# Substitutions in a minibinder against acyl carrier protein

The target is acyl carrier protein from Enterobacteriaceae.

Target sequence: MNTLKNILNDVFGISLSDIKDSSTLEELGLDSISIIEYQIETERAFNLKQGSLSFTNQDNFTSIMGKIKGVKNE

Starting binder sequence: SKSRSEELKEFREERARIAKKRKELRKILKAMKKFIKENPEFKGMPVEVLVKEFGGMFDRAVELGMEVYGLSEEEAVAFVYKAIQ

The predicted pose of the binder on its target:
């Protein structure tokens, strides 16, 4: 969880205080390019194969953590 | 080996360099994405067609993707292709 929020702060400058666990990527202001950047940074941070995740603008941190767990269990 | 002062200076310079290149990368990607939005017949075309259409813009975006995200050339091509759709 904190890794995901830290990436948003470090890469996109989103204040940690503005981030709720239920906030969607769209609500945080990420456009389609930023979502792909975030996916790549997340894949690297969790040592996942590029393209193994599939983020959408409706994802939040809970759904993203579920996706990460799903890939690691594969 | 390097001193701690030199390591900090190099770190700050590297972060600034990468941030500037990320900004350039986003600008180039947005331009290509806008072109495809305005010319939707290119949407979903093979990467070879898009590389030919965009020429140096596509190549520069690939180069920047490799530098900014540490991607291989193949990974950077895939990233750029997806980002402009």
């Amino acid at each position: 969880m904190n890794t995901l929020k830290n990436i948003l702060n470090d890469v996109f400058g989103i204040s940690l205080s503005d981030i709720k666990d239920s906030s969607t990527l769209e609500e945080l202001g990420l456009d389609s390019i930023s979502i792909i950047e975030y996916q790549i940074e997340t894949e690297r941070a969790f040592n996942l194969k590029q393209g193994s995740l599939s983020f959408t603008n409706q994802d939040n941190f809970t759904s993203i953590m579920g996706k990460i767990k799903g890939v690691k269990n594969e | 080996s390097k001193s701690r002062s030199e390591e900090l200076k190099e770190f700050r310079e590297e972060r600034a360099r990468i941030a500037k290149k990320r900004k350039e990368l986003r600008k180039i990607l947005k331009a290509m994405k806008k072109f495809i939005k305005e010319n939707p017949e290119f949407k979903g075309m093979p990467v070879e067609v898009l590389v030919k259409e965009f020429g140096g813009m596509f190549d520069r975006a690939v180069e920047l993707g490799m530098e900014v995200y540490g991607l291989s050339e193949e990974e950077a091509v895939a990233f750029v292709y997806k980002a402009i759709q």

All structures and outcomes here come from computed predictions, not from measurements.

## Helix 3, the following loop and nearby positions

Step 1 makes the substitution Y69D in the starting binder, the first baseline, and predicted affinity decreases. Binder Tyr69, on helix 3, hydrogen bonds to target Glu37, lies against Glu37 and Glu41, and has a backbone hydrogen bond with Arg44. The variant cannot be placed reliably, plausibly because aspartate removes the ring and brings negative charge toward two glutamates.

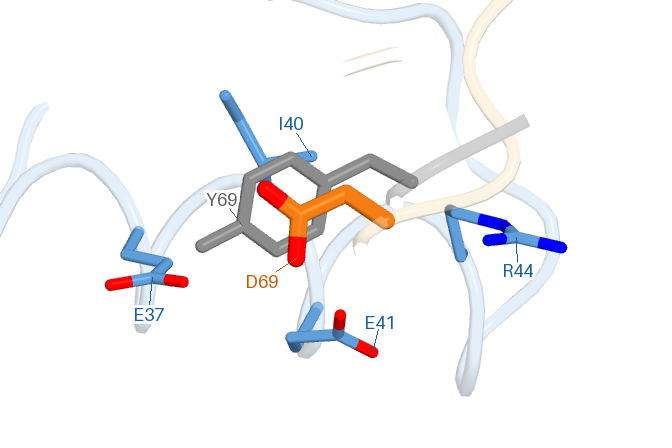
Y69D, with the old side chain in gray, the new one in orange, and target Glu37, Ile40, Glu41 and Arg44 in blue. These views use one predicted model apiece and draw its polar contacts as dashes; some don't hold up in repeat predictions, and the text doesn't count them.

Step 2 combines K30L, L71E and F79Y, for a predicted loss. Binder Lys30 (helix 1) and Leu71 (loop) only graze the target, whereas Phe79 (helix 4) rests on target Ile36, Glu37 and Ile40. The variant's binding position is uncertain, and no single substitution can be blamed.

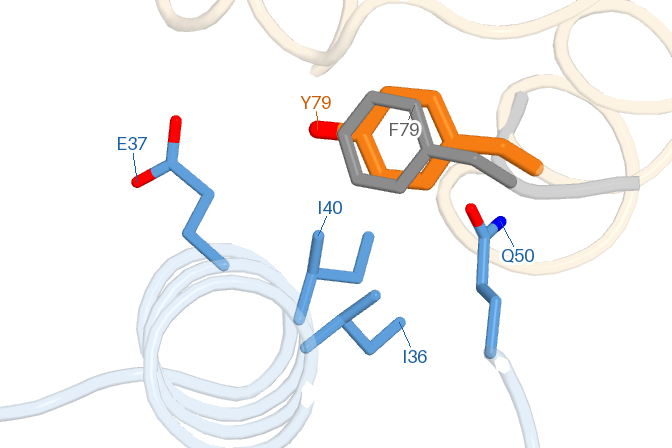
F79Y with target Ile36, Glu37, Ile40 and Gln50.

Step 3, L71N, gives a poorer predicted binder. Binder Leu71 merely brushes target Ile40 and Gln50, yet with asparagine no dependable complex emerges. A nonpolar side chain here may support the loop more than its light contacts suggest.

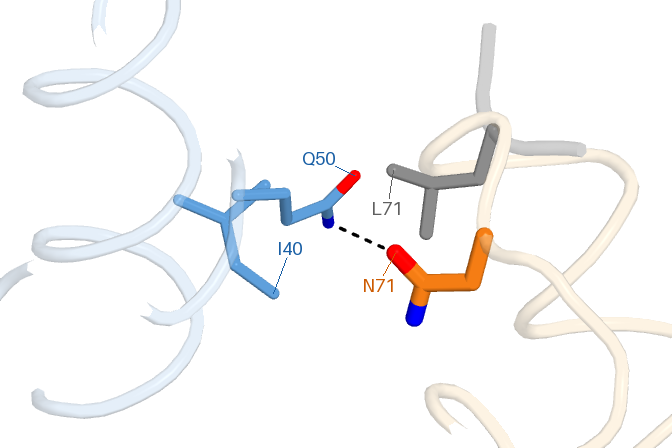
L71N with target Ile40 and Gln50.

## Helix 1 and the other contact helices

Step 4 introduces R22T, which is predicted to impair binding. Binder Arg22, on helix 1, leans on target Phe12 and forms a salt bridge with Glu37. Threonine is short and uncharged, so it probably replaces neither contact, and the binder's placement becomes unreliable.

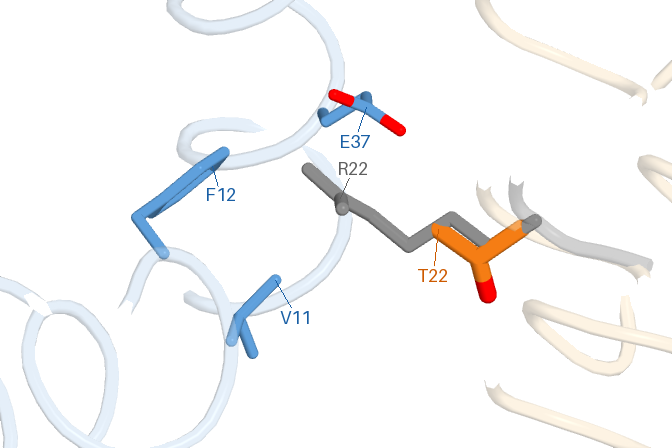
R22T laid onto the earlier design's pose, with target Val11, Phe12 and Glu37.

In step 5, L29F, Y69L and E75R together lower predicted affinity. In the baseline, binder Leu29 meets target Ile33, binder Tyr69 hydrogen bonds to target Glu37, and binder Glu75 contacts target Gln50. Losing the tyrosine hydroxyl could matter, but the variant has no trustworthy arrangement and the effects cannot be separated.

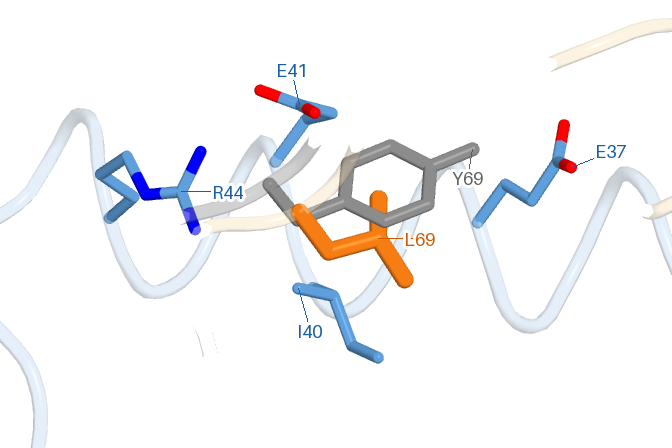
Y69L with target Glu37, Ile40, Glu41 and Arg44.

Step 6 tries R22Y, and the result is a predicted loss. An aromatic ring could in principle sit against target Phe12, but it cannot form arginine's salt bridge with Glu37. The modelled complex is left in doubt.

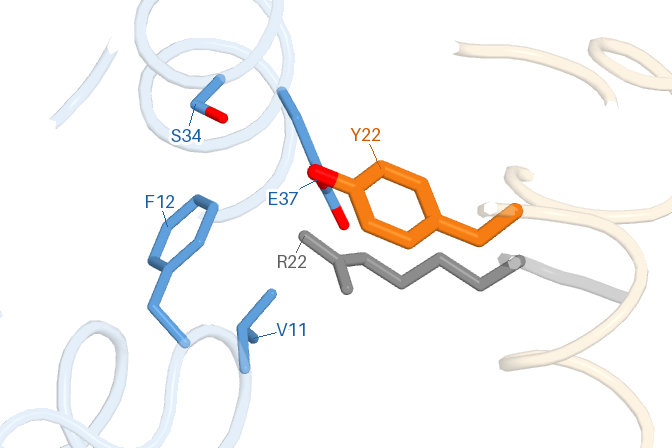
R22Y with target Val11, Phe12, Ser34 and Glu37.

With R22L in step 7, predicted affinity decreases. Leucine offers only nonpolar surface to target Phe12 and Glu37, and no clear binding mode results. Small polar, aromatic and aliphatic replacements all fall short, suggesting that binder position 22 needs arginine's charge, its reach, or both.

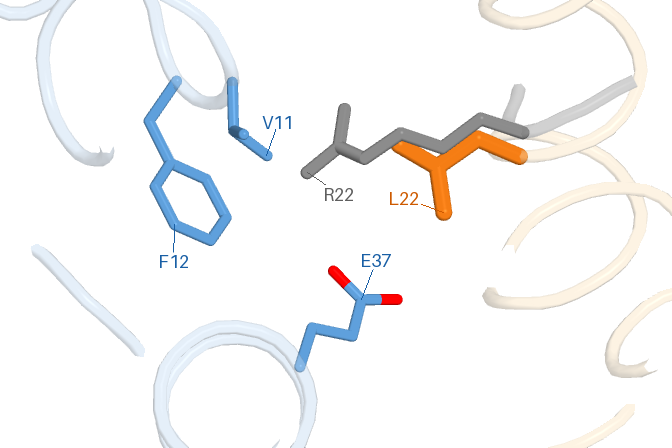
R22L with target Val11, Phe12 and Glu37.

## Helix 4

Step 8, F79N, is predicted to impair binding. Binder Phe79 covers target Ile36, Glu37 and Ile40, while the asparagine variant finds no secure position. A small amide is probably a poor partner for the two isoleucines, which lie a helical turn apart and form a hydrophobic patch.

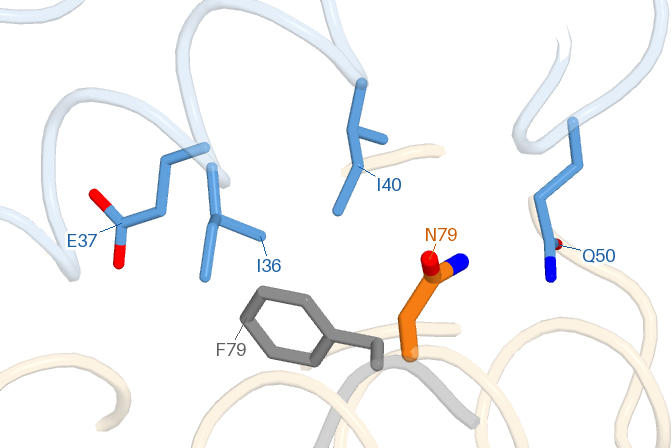
F79N with target Ile36, Glu37, Ile40 and Gln50.

Step 9 makes E75L, leaving predicted affinity about the same. Binder Glu75 lies against target Gln50 and shares a backbone hydrogen bond with it. Leucine keeps the packing without that bond, so glutamate seems dispensable here. The starting design remains the baseline.

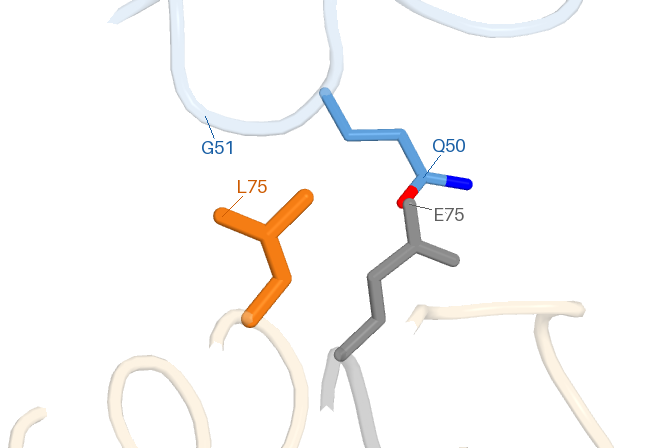
E75L with target Gln50 and Gly51.

Step 10 makes E75H, a large predicted gain. Histidine keeps the packing against target Gln50 and hydrogen bonds to both its backbone and its side chain. Nearby binder residues also engage: Val68 gains a backbone hydrogen bond with target Arg44, Gly70 gains one with target Gln50, and Leu71 settles against that same glutamine. A compact ring able to donate and accept hydrogen bonds may help seat this whole stretch. This variant becomes the baseline.

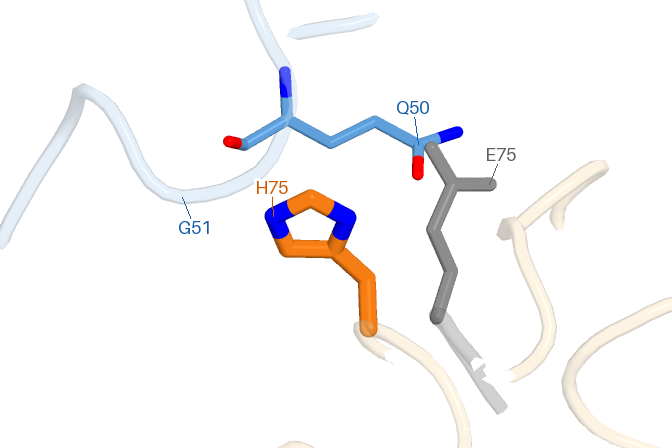
E75H with target Gln50 and Gly51.

## Along helix 1 and across the binding face

Step 11, A16K, makes no appreciable difference to predicted binding. Neither alanine nor lysine at this helix 1 position keeps a consistent contact with the target, which likely explains the indifference. The baseline keeps Ala16.

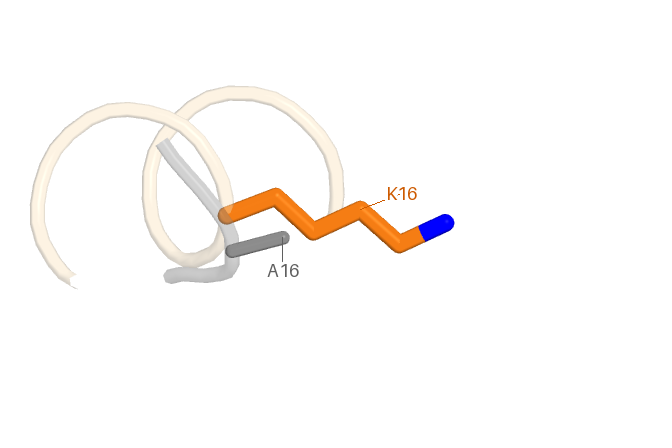
A16K, with no target residue near enough to draw.

Step 12 combines R26H, Y69E and F79L, and predicted affinity decreases sharply. Binder Arg26 forms salt bridges with target Asp31 and Glu37 and a hydrogen bond with Ser34. The variant gives up this arginine and the rings of Tyr69 and Phe79, and cannot be docked with confidence. Repulsion between binder Glu69 and the target's glutamates is one possible cause among several.

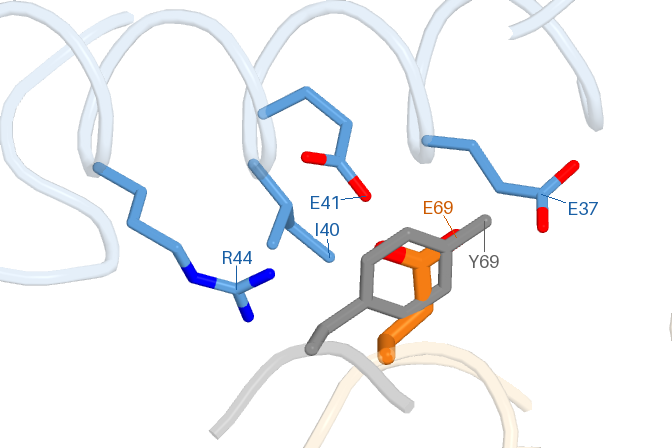
Y69E with target Glu37, Ile40, Glu41 and Arg44.

Step 13 combines A16K, R26L and S72E, and predicted affinity increases. Binder Lys16 still has no lasting contact, and loop position 72 keeps its backbone hydrogen bond with target Gln50. Binder Leu26 forfeits arginine's polar contacts and only skims target Ile33 and Glu37. Elsewhere on the binder, His75 loses its hydrogen bonds to target Gln50, and Phe79 its packing with target Glu37. These contacts do not explain the gain, but Arg26's salt bridges are evidently not essential. All three substitutions enter the baseline.

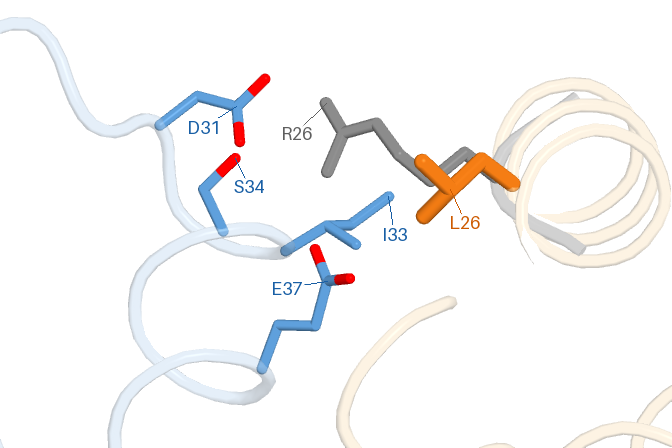
R26L with target Asp31, Ile33, Ser34 and Glu37.

## The loop between helices 3 and 4

Step 14, L71A, produces a large predicted loss. Binder Leu71 now sits against target Ile40 and Gln50, whereas alanine scarcely reaches Gln50. Binder His75 regains a hydrogen bond to that glutamine, but this apparently cannot offset the missing nonpolar bulk.

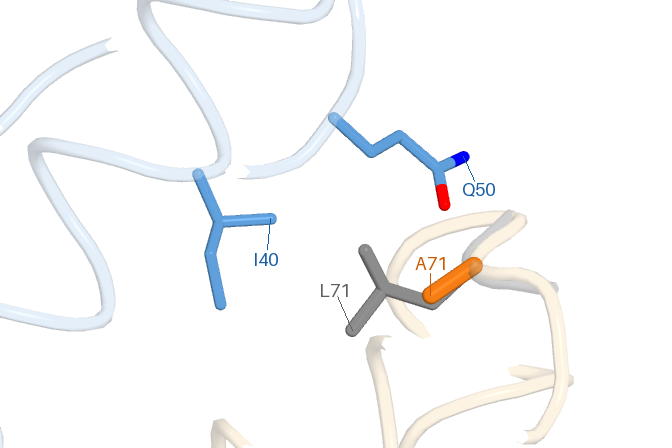
L71A with target Ile40 and Gln50.

Step 15 tries L71Y, giving a much poorer predicted binder. Leucine's fit against target Ile40 and Gln50 gives way to an uncertain complex, perhaps because the rigid ring is too large. Together with the alanine and asparagine results, this suggests a need for a medium-sized hydrophobic side chain.

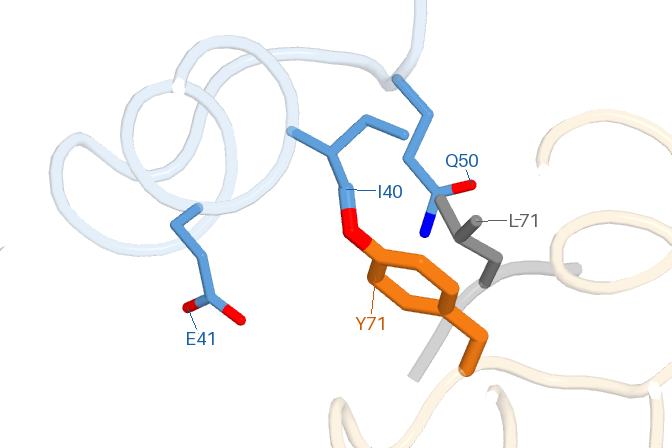
L71Y with target Ile40, Glu41 and Gln50.

With E72H in step 16, predicted affinity is essentially unchanged. Both binder residues make a backbone hydrogen bond with target Gln50, a contact that probably depends little on the side chain. Glu72 stays in the baseline.

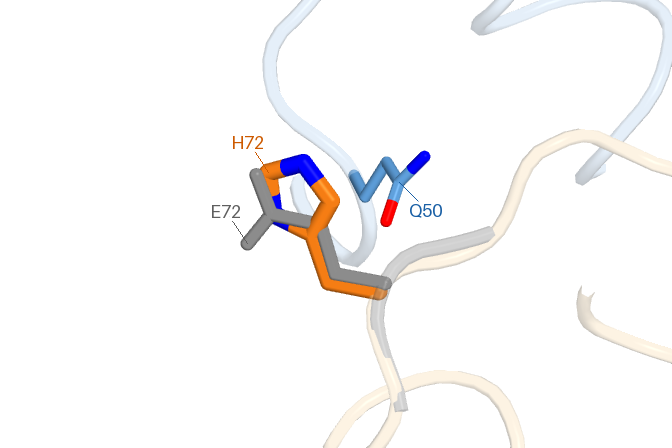
E72H with target Gln50.

## Helices 3 and 1

Step 17 introduces V68S, which is predicted to impair binding severely. Binder Val68, on helix 3, has only a glancing contact with target Arg44 in this baseline, yet the serine variant has no reliable placement. That contact does not account for the loss; valine may instead support the binder's own packing.

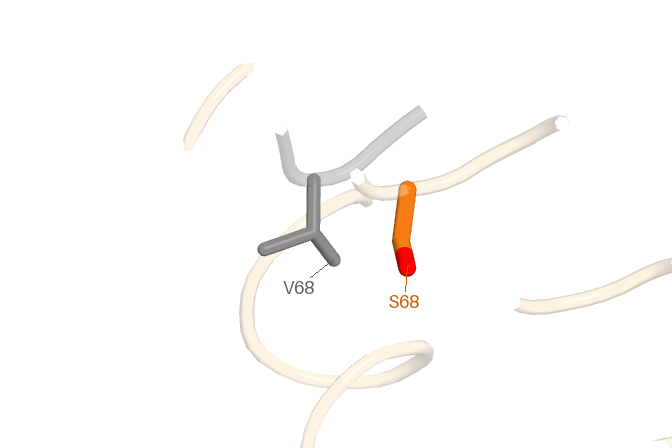
V68S, with no target residue near enough to draw.

Step 18 introduces K30Y, which is predicted to improve binding. Binder Lys30, on helix 1, hardly reaches target Ile33. Tyrosine lies against target Asp31 and Ile33 and hydrogen bonds to Asp31. A ring tipped with a hydroxyl seems well matched to this pairing of nonpolar and acidic residues, and Tyr30 joins the baseline.

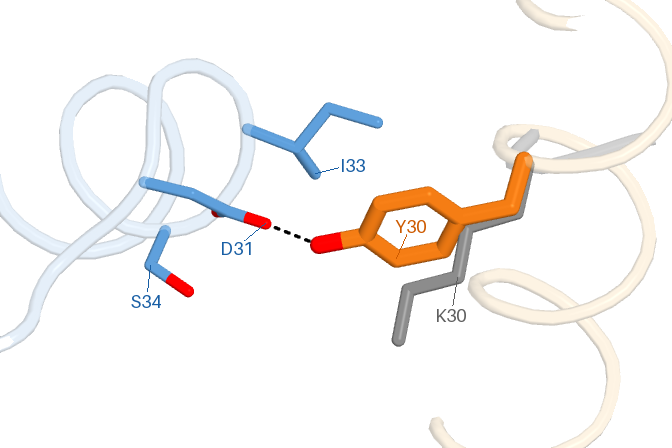
K30Y with target Asp31, Ile33 and Ser34.

Step 19 applies Y69D to this baseline, for a large predicted loss. Binder Tyr69 spans target Glu37, Ile40 and Glu41 and retains its hydrogen bonds with Glu37 and Arg44. As in step 1, aspartate leaves the complex unresolved, suggesting that the gains elsewhere cannot make up for an acid in place of this ring. Tyr69 stays.

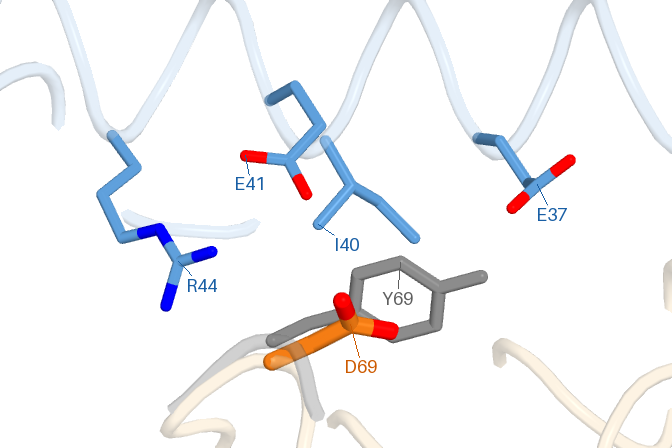
Y69D laid onto the earlier design's pose, with target Glu37, Ile40, Glu41 and Arg44.

## The whole interface

The best design comes from step 18 and carries A16K, R26L, K30Y, S72E and E75H. It is a far better predicted binder than the start, with a confidently modelled interface.

Final binder sequence: SKSRSEELKEFREERKRIAKKRKELLKILYAMKKFIKENPEFKGMPVEVLVKEFGGMFDRAVELGMEVYGLEEEHAVAFVYKAIQ

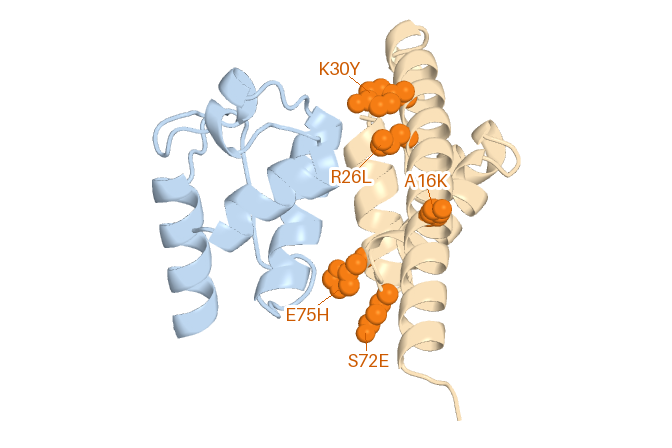
The final complex, with the target in pale blue, the binder in pale orange, and side chains that differ from the start as orange spheres.

The predictions favor a binder that covers target Ile36 and Ile40 with nonpolar surface and offers polar partners to the surrounding acids. Binder Phe79, Tyr69 and Leu71 converge on target Ile40, while binder Phe79 and Lys82 cover target Ile36. Target Glu37 pairs with the positive charge of binder Arg22 and a hydrogen bond from Tyr69.

At one edge, binder Leu29 and Tyr30 cover target Ile33, and binder Tyr30 and Lys33 hydrogen bond to target Asp31 and Ser32, respectively. At the other, target Gln50 meets the binder's loop backbone and position 75, where histidine is the most favored residue tried. Binder positions 16 and 72 tolerate the changes tested, and position 26 need not be arginine.

The predictions disfavor an acid at binder position 69, neutral replacements for Arg22, small polar residues in place of Val68, Leu71 or Phe79, and a side chain at 71 much smaller or larger than leucine.